A tryptophan on a loop of the target stood out at this site, among helices bearing leucine, isoleucine and phenylalanine side chains and several positive charges. The target was a C-methyltransferase domain-containing protein from a Pelagibacterales bacterium, and the binder was a helical miniprotein of 81 residues. Every structure and outcome described here came from computation, with nothing measured in a laboratory.

Target sequence: MESRNIKLTKNLQKKIYKVRENVRKNILKLKSKNSKVIGYGSPAKATTALNFFGISSEIECIVEDNKLKHGKFLPGMNIPIVSRSEIKPKPDYALVLAWNFFDEIKKNNIDLAQKFINIKDLES

Starting binder sequence: DDEEEALLRAFLAVFMKNPTEEEEKLLKEFIKALSKEDFKKISKSLSDMFWHIMIDHPDVFVKAISILDDDDDDDDDDDDD

Here is the predicted structure of the unmutated complex.
Amino acid sequence: MESRNIKLTKNLQKKIYKVRENVRKNILKLKSKNSKVIGYGSPAKATTALNFFGISSEIECIVEDNKLKHGKFLPGMNIPIVSRSEIKPKPDYALVLAWNFFDEIKKNNIDLAQKFINIKDLES
Amino acid sequence: DDEEEALLRAFLAVFMKNPTEEEEKLLKEFIKALSKEDFKKISKSLSDMFWHIMIDHPDVFVKAISILDDDDDDDDDDDDD
């Protein structure tokens, strides 16, 4: 195994664990300000990401419009899946999971929350 | 160290097998950073690829992370089940 390959593998591993720590810490900082935080994204994609970060009740719900199967929870988590009509009052933050479509999602959902946060921006 | 190599191989397989347009862009940026030995850009490209896999290939991500956690360094085994 060449030295360069070992360095790349260690950099990836370090990045994964640093991102895990930073995202969790930054979400907790939002909650410490008595903020209402919701998530926006596919329930399946949200489940994996939030489980990895160890986030549960810190996100009050996940808004998903593709399937109106509301009243269920993310698997293994206490986070309800809701329609946007159930969001009352307007939350302080919407955490967007689809990081590379952030601008489009924010533009198309501008009234969903007071501010939008791209989850990738919480990695540092 | 076999687990760490398996992790990197699993992540790279997403970008090297019938990639989407976005995946091709991510892979090209990674290869360019490697060829220039620009370690800042290598780190950035690894971050972008990591986020892509976690969000858009959760089955690959879960398998890859479970390999890392099998070494019992896992302080956060609270909500795996």
């Amino acid at each position: 195994m060449e030295s360069r390959n070992i360095k790349l593998t260690k950099n990836l591993q370090k990045k994964i664990y640093k991102v895990r720590e930073n995202v969790r810490k930054n979400i907790l900082k939002l909650k410490s300000k008595n903020s209402k935080v919701i998530g926006y994204g596919s329930p399946a994609k949200a489940t994996t990401a939030l489980n990895f970060f160890g986030i549960s009740s810190e996100i009050e719900c996940i808004v998903e419009d593709n399937k109106l199967k509301h009243g269920k929870f993310l698997p293994g988590m206490n986070i309800p899946i809701v329609s946007r009509s159930e969001i009352k009052p307007k939350p302080d933050y919407a955490l967007v999971l689809a990081w590379n479509f952030f601008d489009e999602i924010k533009k198309n959902n501008i009234d969903l929350a007071q501010k939008f946060i791209n989850i990738k921006d919480l990695e540092s | 160290d076999d687990e760490e190599e398996a992790l990197l191989r699993a992540f790279l397989a997403v970008f090297m097998k019938n990639p989407t347009e976005e995946e091709e862009k991510l892979l090209k940026e990674f290869i360019k950073a490697l060829s220039k030995e620009d370690f800042k850009k290598i780190s950035k490209s690894l971050s972008d690829m990591f986020w892509h896999i976690m969000i858009d290939h959760p089955d690959v991500f879960v398998k890859a992370i479970s390999i890392l956690d099998d070494d019992d360094d896992d302080d956060d085994d609270d909500d795996d089940d």

At the start, the binder's third helix laid Trp51 against the target's Trp99, Val19, Val23, Phe53, Ile119 and Lys120, with a hydrogen bond to Glu123. The binder's first and second helices met the target around Leu8 and Leu12, and its fourth helix reached the target's Phe52.

Isoleucine in place of the binder's Phe61 was predicted to reduce affinity sharply. The ring, on the fourth helix, had rested against the target's Phe52, and without it the binder had no reliable placement. Isoleucine is hydrophobic too, but shorter and branched near the backbone, so it probably could not reproduce the contact between two rings.

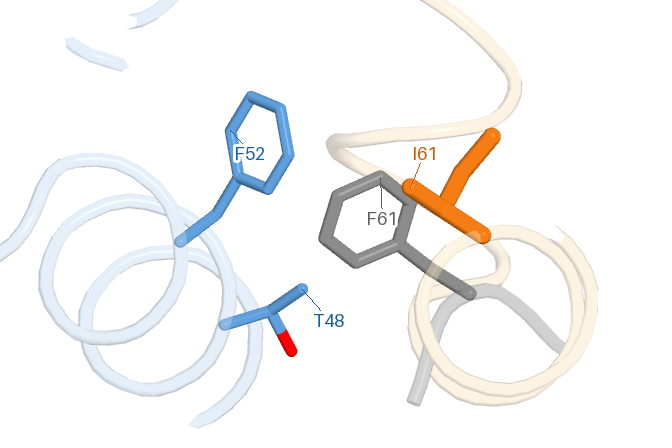
Isoleucine in place of Phe61 near the target's Thr48 and Phe52, with the old side chain gray, the new one orange and target residues blue. These views use one predicted model apiece and draw its polar contacts as dashes; a bond that most other predictions lack is treated as absent in the text.

Aspartate in place of the binder's Ile55, together with glutamine in place of Asp75, ranked above the starting design for predicted binding. Ile55, on the third helix, had only leaned on the target's Lys45. Asp55 formed a salt bridge with that lysine, touched Trp99 and hydrogen-bonded to Asn100, a plausible fit for a polar, positively charged spot. Position 75, in a loop, had no lasting target contact either way.

The binder also shifted. Its Ser43 gained a hydrogen bond to the target's Lys15, Phe50 reached Phe52 and Met54 reached Trp99, while Asp56 gave up its bridge to Lys45 and Pro58 left Thr48. Neither mutation was tested alone, and both were carried forward in the best design so far.

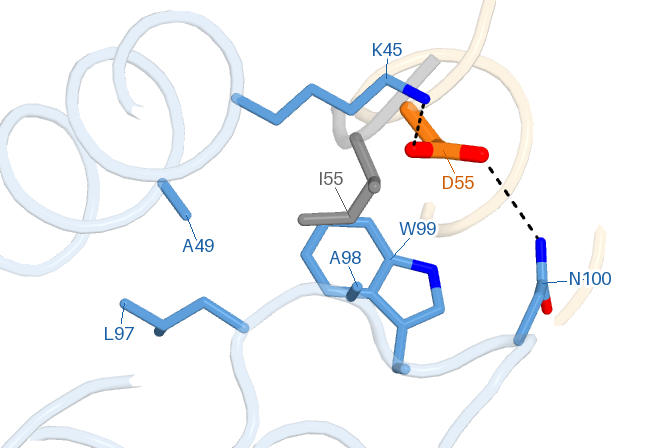
Aspartate in place of Ile55, with the target's Lys45, Trp99 and Asn100.

With valine in place of the binder's Phe11 and leucine in place of Phe50, modelled binding deteriorated badly. Phe11, on the first helix, had covered the target's Leu12 and Ile16, and Phe50, on the third, had covered Ile16, Val19 and Phe52. No dependable complex emerged. Shrinking both may have left too little hydrophobic bulk, but this design could not apportion the blame.

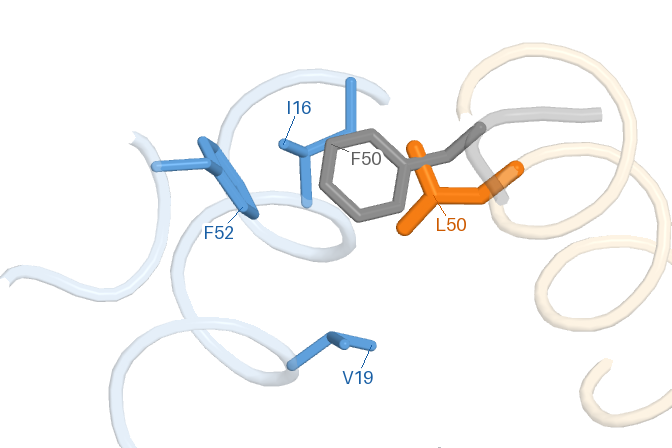
Leucine in place of Phe50, with the target's Ile16, Val19 and Phe52.

With tyrosine in place of the binder's Glu4, the expected strength of binding shrank greatly. The glutamate, early in the first helix, had lain against the target's Thr9 and Gln13, and the variant found no convincing position. The loss of a negative charge beside a lysine-rich target helix was one possible cause.

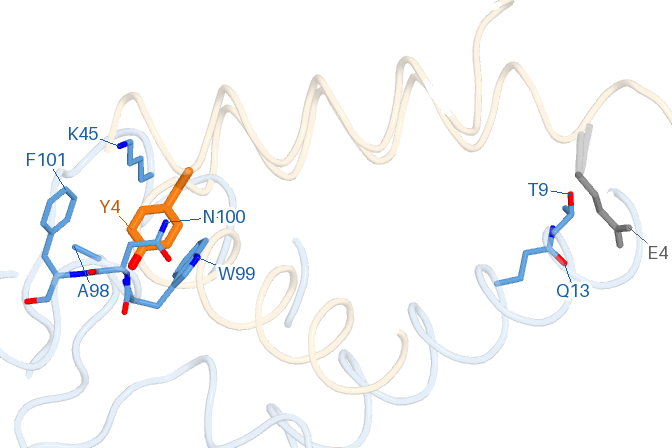
Tyrosine in place of Glu4, overlaid on the earlier complex, with target residues including Thr9 and Gln13.

Phenylalanine in place of the binder's Leu8 was likely a major setback. This first-helix leucine had fitted against the target's Asn5 and Thr9, and the variant could not be placed with confidence. A rigid ring may have suited that spot less well than leucine's compact shape.

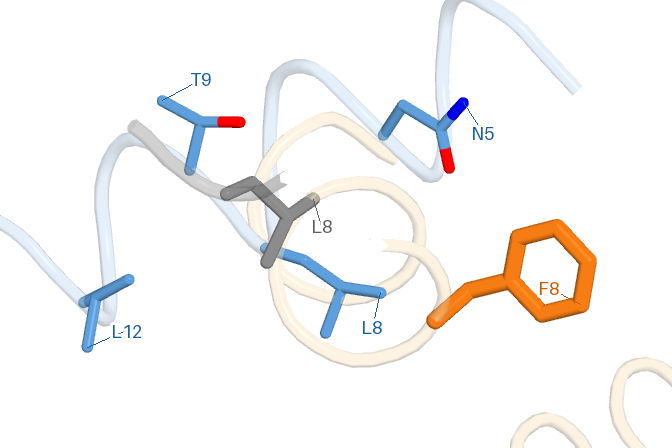
Phenylalanine in place of the binder's Leu8, overlaid on the earlier complex, with the target's Asn5, Leu8, Thr9 and Leu12.

Lysine in place of the binder's Glu22, with glycine in place of Leu34, was predicted to underperform the best design so far by a wide margin. Both lay on the second helix. Position 22 stayed clear of the target, while position 34 lost its contact with the target's Leu8. As the binder moved, its Phe11 left the target's Ile16 and its Leu46 left Asn11 and Leu12, although Asp69 gained a hydrogen bond to Tyr17. Glycine offers no side chain and tends to loosen helices, but the charge reversal could also have contributed.

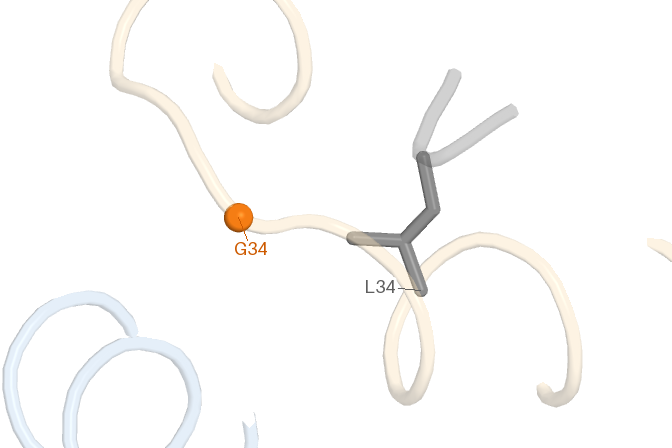
Glycine in place of Leu34, with the old binder overlaid on the new pose and no target residue near enough to draw.

Methionine in place of the binder's Leu8, with glutamine in place of Asp69, was a strongly affinity-reducing change in the model. Leu8 had met the target's Asn5 and Thr9, and Asp69, on the fourth helix, had formed a salt bridge with Arg20. The variant had no trustworthy pose. Neutral glutamine cannot form that bridge and methionine changes the packing shape, so either might have been responsible.

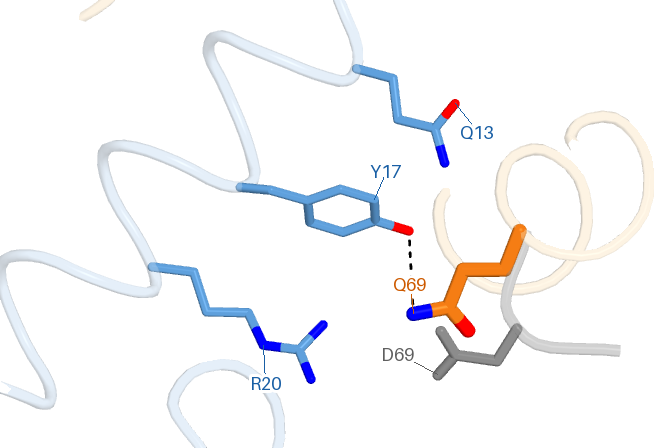
Glutamine in place of Asp69, with the target's Gln13, Tyr17 and Arg20.

Histidine in place of the binder's Ser47 ranked far below the best design so far for predicted binding. The serine had hydrogen-bonded to the target's Glu123, one helical turn from the binder's Trp51. No clear binding arrangement survived. Histidine can donate a hydrogen bond too, but its ring was probably too bulky here.

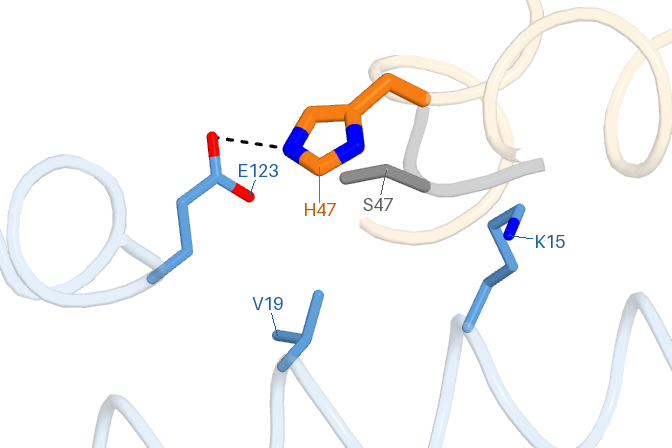
Histidine in place of Ser47, with the target's Lys15, Val19 and Glu123.

With leucine in place of the binder's Phe50, this time alone, computed binding improved. Leucine kept the contacts with the target's Ile16 and Val19 but dropped Phe52. The binder's Phe11 also lost Ile16, and its Leu68 stopped packing against Tyr17. These losses did not explain the gain, though a smaller side chain may have settled more comfortably. Leu50 joined the best design so far, and the result pointed to Val11, alone or in combination, as the trouble in the earlier pair.

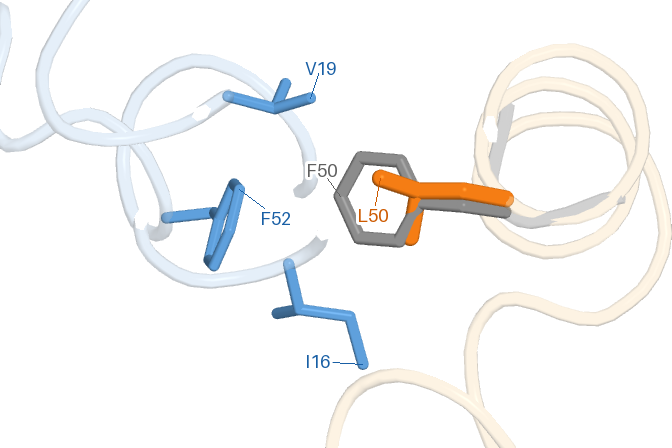
Leucine in place of Phe50, with the target's Ile16, Val19 and Phe52.

With tryptophan in place of the binder's Phe11, predicted binding strength fell steeply. The phenylalanine had still rested on the target's Leu12, whereas the variant had no reliable placement. The larger double ring may not have fitted the same space.

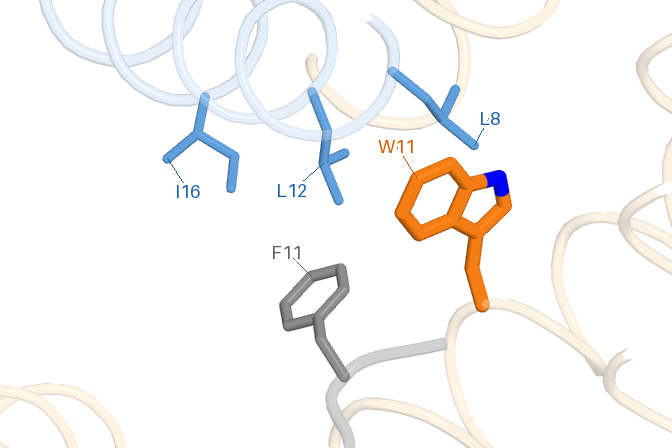
Tryptophan in place of Phe11, overlaid on the earlier complex, with the target's Leu8, Leu12 and Ile16.

Methionine in place of the binder's Glu4 was computed to be a serious setback. By then the glutamate only grazed the target's Thr9, Lys10 and Gln13, and methionine held no contact. The binder shifted, separating its Phe11 from the target's Leu12 and its Asp69 from Arg20. Like tyrosine, methionine removed the negative charge.

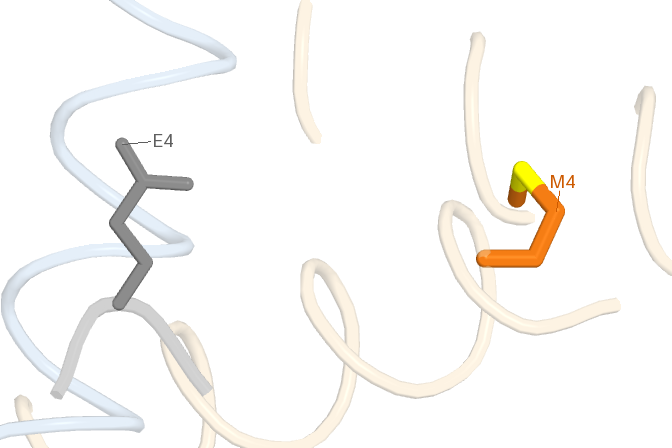
Methionine in place of Glu4, with the old binder overlaid on the new pose and no target residue near enough to draw.

Valine in place of the binder's Leu12 fell far short of the best design so far in modelled binding. This first-helix leucine had no persistent target contact, so the interface did not explain why the variant lacked a credible pose. Valine favors helices less than leucine does and may have disturbed the binder's own fold.

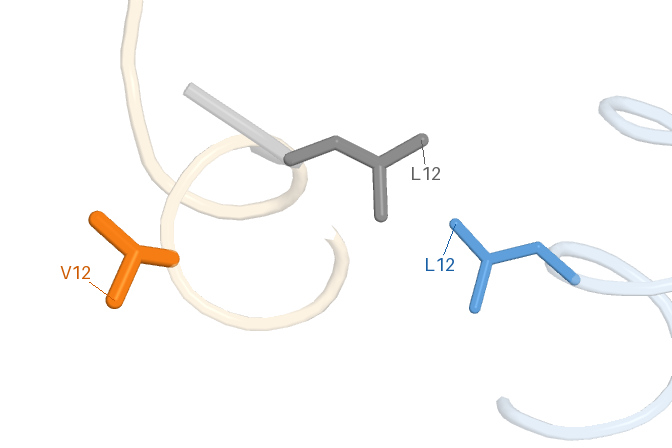
Valine in place of the binder's Leu12, overlaid on the earlier complex, with the target's Leu12.

Arginine in place of the binder's Glu4 was expected to lower affinity greatly. The glutamate's light touch on the target's Thr9, Lys10 and Gln13 gave way to an uncertain placement of the whole binder. Arginine reversed the charge near Lys10, which may have added repulsion.

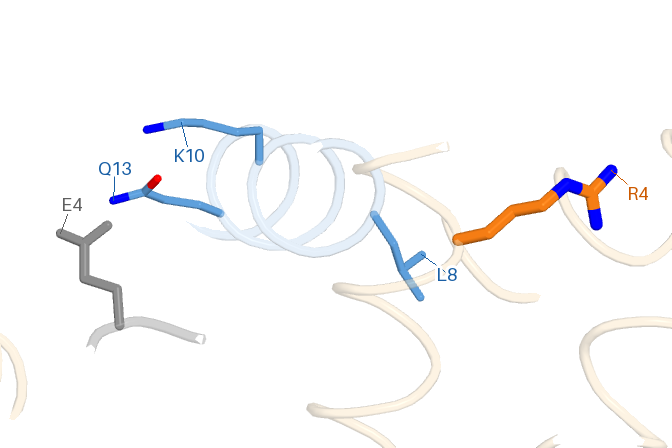
Arginine in place of Glu4, overlaid on the earlier complex, with the target's Leu8, Lys10 and Gln13.

Leucine in place of the binder's Phe11 ranked much lower for predicted binding. The ring had lain on the target's Leu12, and no dependable complex formed without it. With both smaller and larger replacements faring poorly, this position appeared to need phenylalanine's particular size and flat shape.

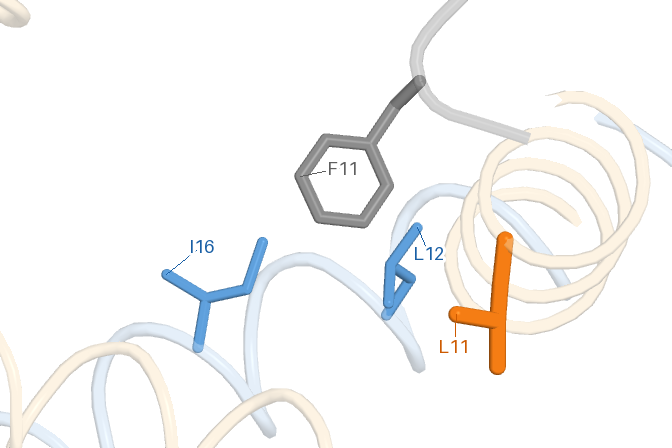
Leucine in place of Phe11, overlaid on the earlier complex, with the target's Leu12 and Ile16.

After asparagine was put in place of the binder's Glu4, modelled binding worsened severely. Asparagine lost even the faint contacts with the target's Thr9, Lys10 and Gln13. The binder moved, gaining backbone hydrogen bonds from Leu68 to the target's Gln13 and from Asp69 to Tyr17, but its Phe11 and Leu46 both left the target's Leu12. Every replacement at position 4 had removed the negative charge, which may have attracted the target or stabilized the start of the binder's helix.

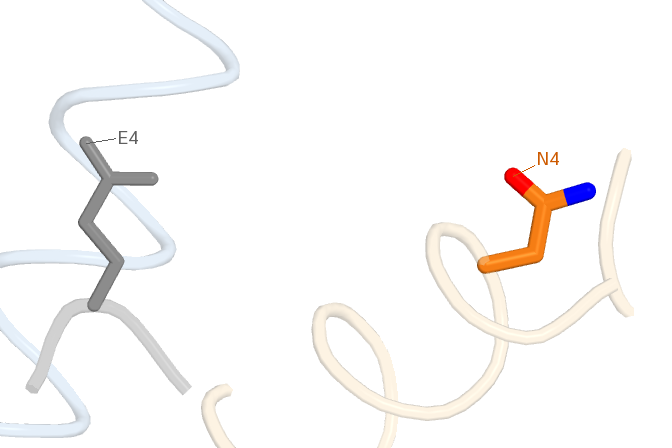
Asparagine in place of Glu4, with the old binder overlaid on the new pose and no target residue near enough to draw.

With tyrosine in place of the binder's Leu34, the predicted strength of binding grew. The leucine no longer had a regular target contact, whereas tyrosine reached the target's Arg4, and aromatic rings pair well with arginine. The binder's Leu12 also met the target's Leu8 and Leu12, and its Phe30 met the target's Leu8, suggesting a closer fit along this helix. Tyr34 was kept in the best design so far.

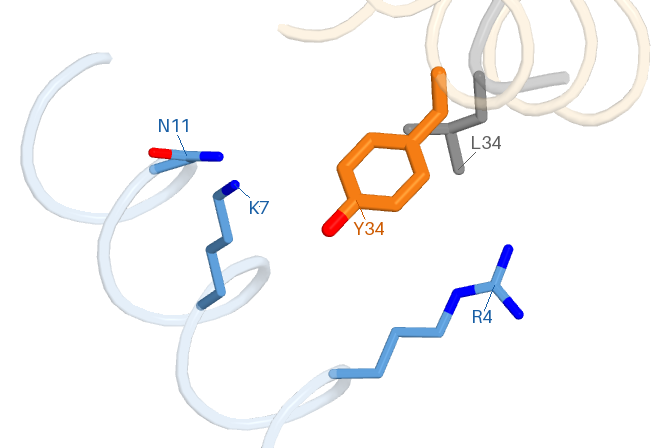
Tyrosine in place of Leu34, with the target's Arg4, Lys7 and Asn11.

Isoleucine in place of the binder's Leu46 was likely a setback. On the third helix, leucine had touched the target's Asn11, Leu12 and Lys15, and isoleucine missed Asn11. The binder's Glu4 gained contact with Thr9, but its Leu12 lost the target's Leu8 and Leu12. Moving the branch nearer the backbone probably loosened the local packing.

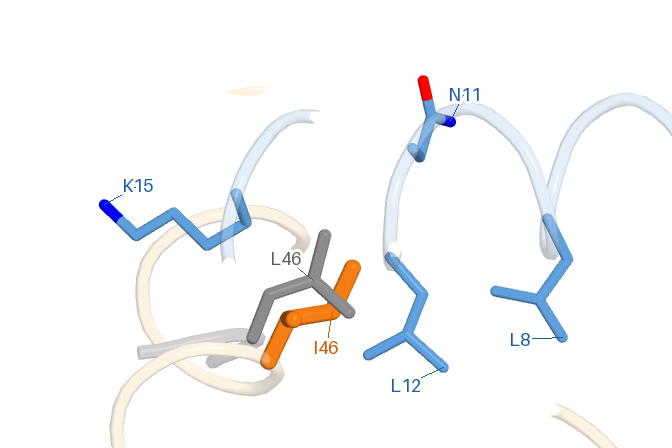
Isoleucine in place of Leu46, with the target's Leu8, Asn11, Leu12 and Lys15.

The best design overall carried Tyr34, Leu50, Asp55 and Gln75. It was predicted to bind far better than the starting design, with a confidently modelled interface.

Final binder sequence: DDEEEALLRAFLAVFMKNPTEEEEKLLKEFIKAYSKEDFKKISKSLSDMLWHIMDDHPDVFVKAISILDDDDDDQDDDDDD

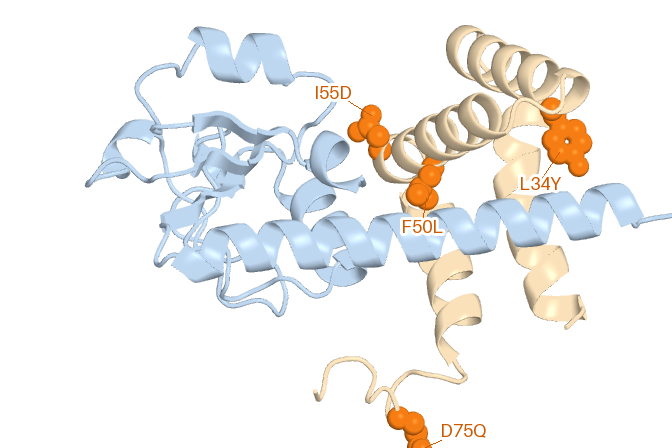
The whole final complex, with the target pale blue, the binder pale orange and side chains that differ from the start as orange spheres.

For this target, the predictions favored a closely fitted hydrophobic center. The binder's Trp51, never varied, sat among the target's Val19, Phe53, Trp99 and their neighbors. Around it, the preferred choices were phenylalanine at binder position 11 against the target's Leu12 and at 61 against Phe52, leucine at 50 against Ile16 and Val19, leucine at 8, 12 and 46 along the target's first helix, and tyrosine at 34 beside Arg4.

At the edges, the predictions favored glutamate at binder position 4 and a small serine at 47 facing the target's Glu123. The best design also set Asp48, Asp55 and Asp69 against the target's Lys120, Lys45 and Arg20, though none was tested on its own. The changes to avoid were removing the charge at position 4, adding bulk at 8 or 47, resizing Phe11, and putting valine or isoleucine, which branch near the backbone, at 12, 46 or 61.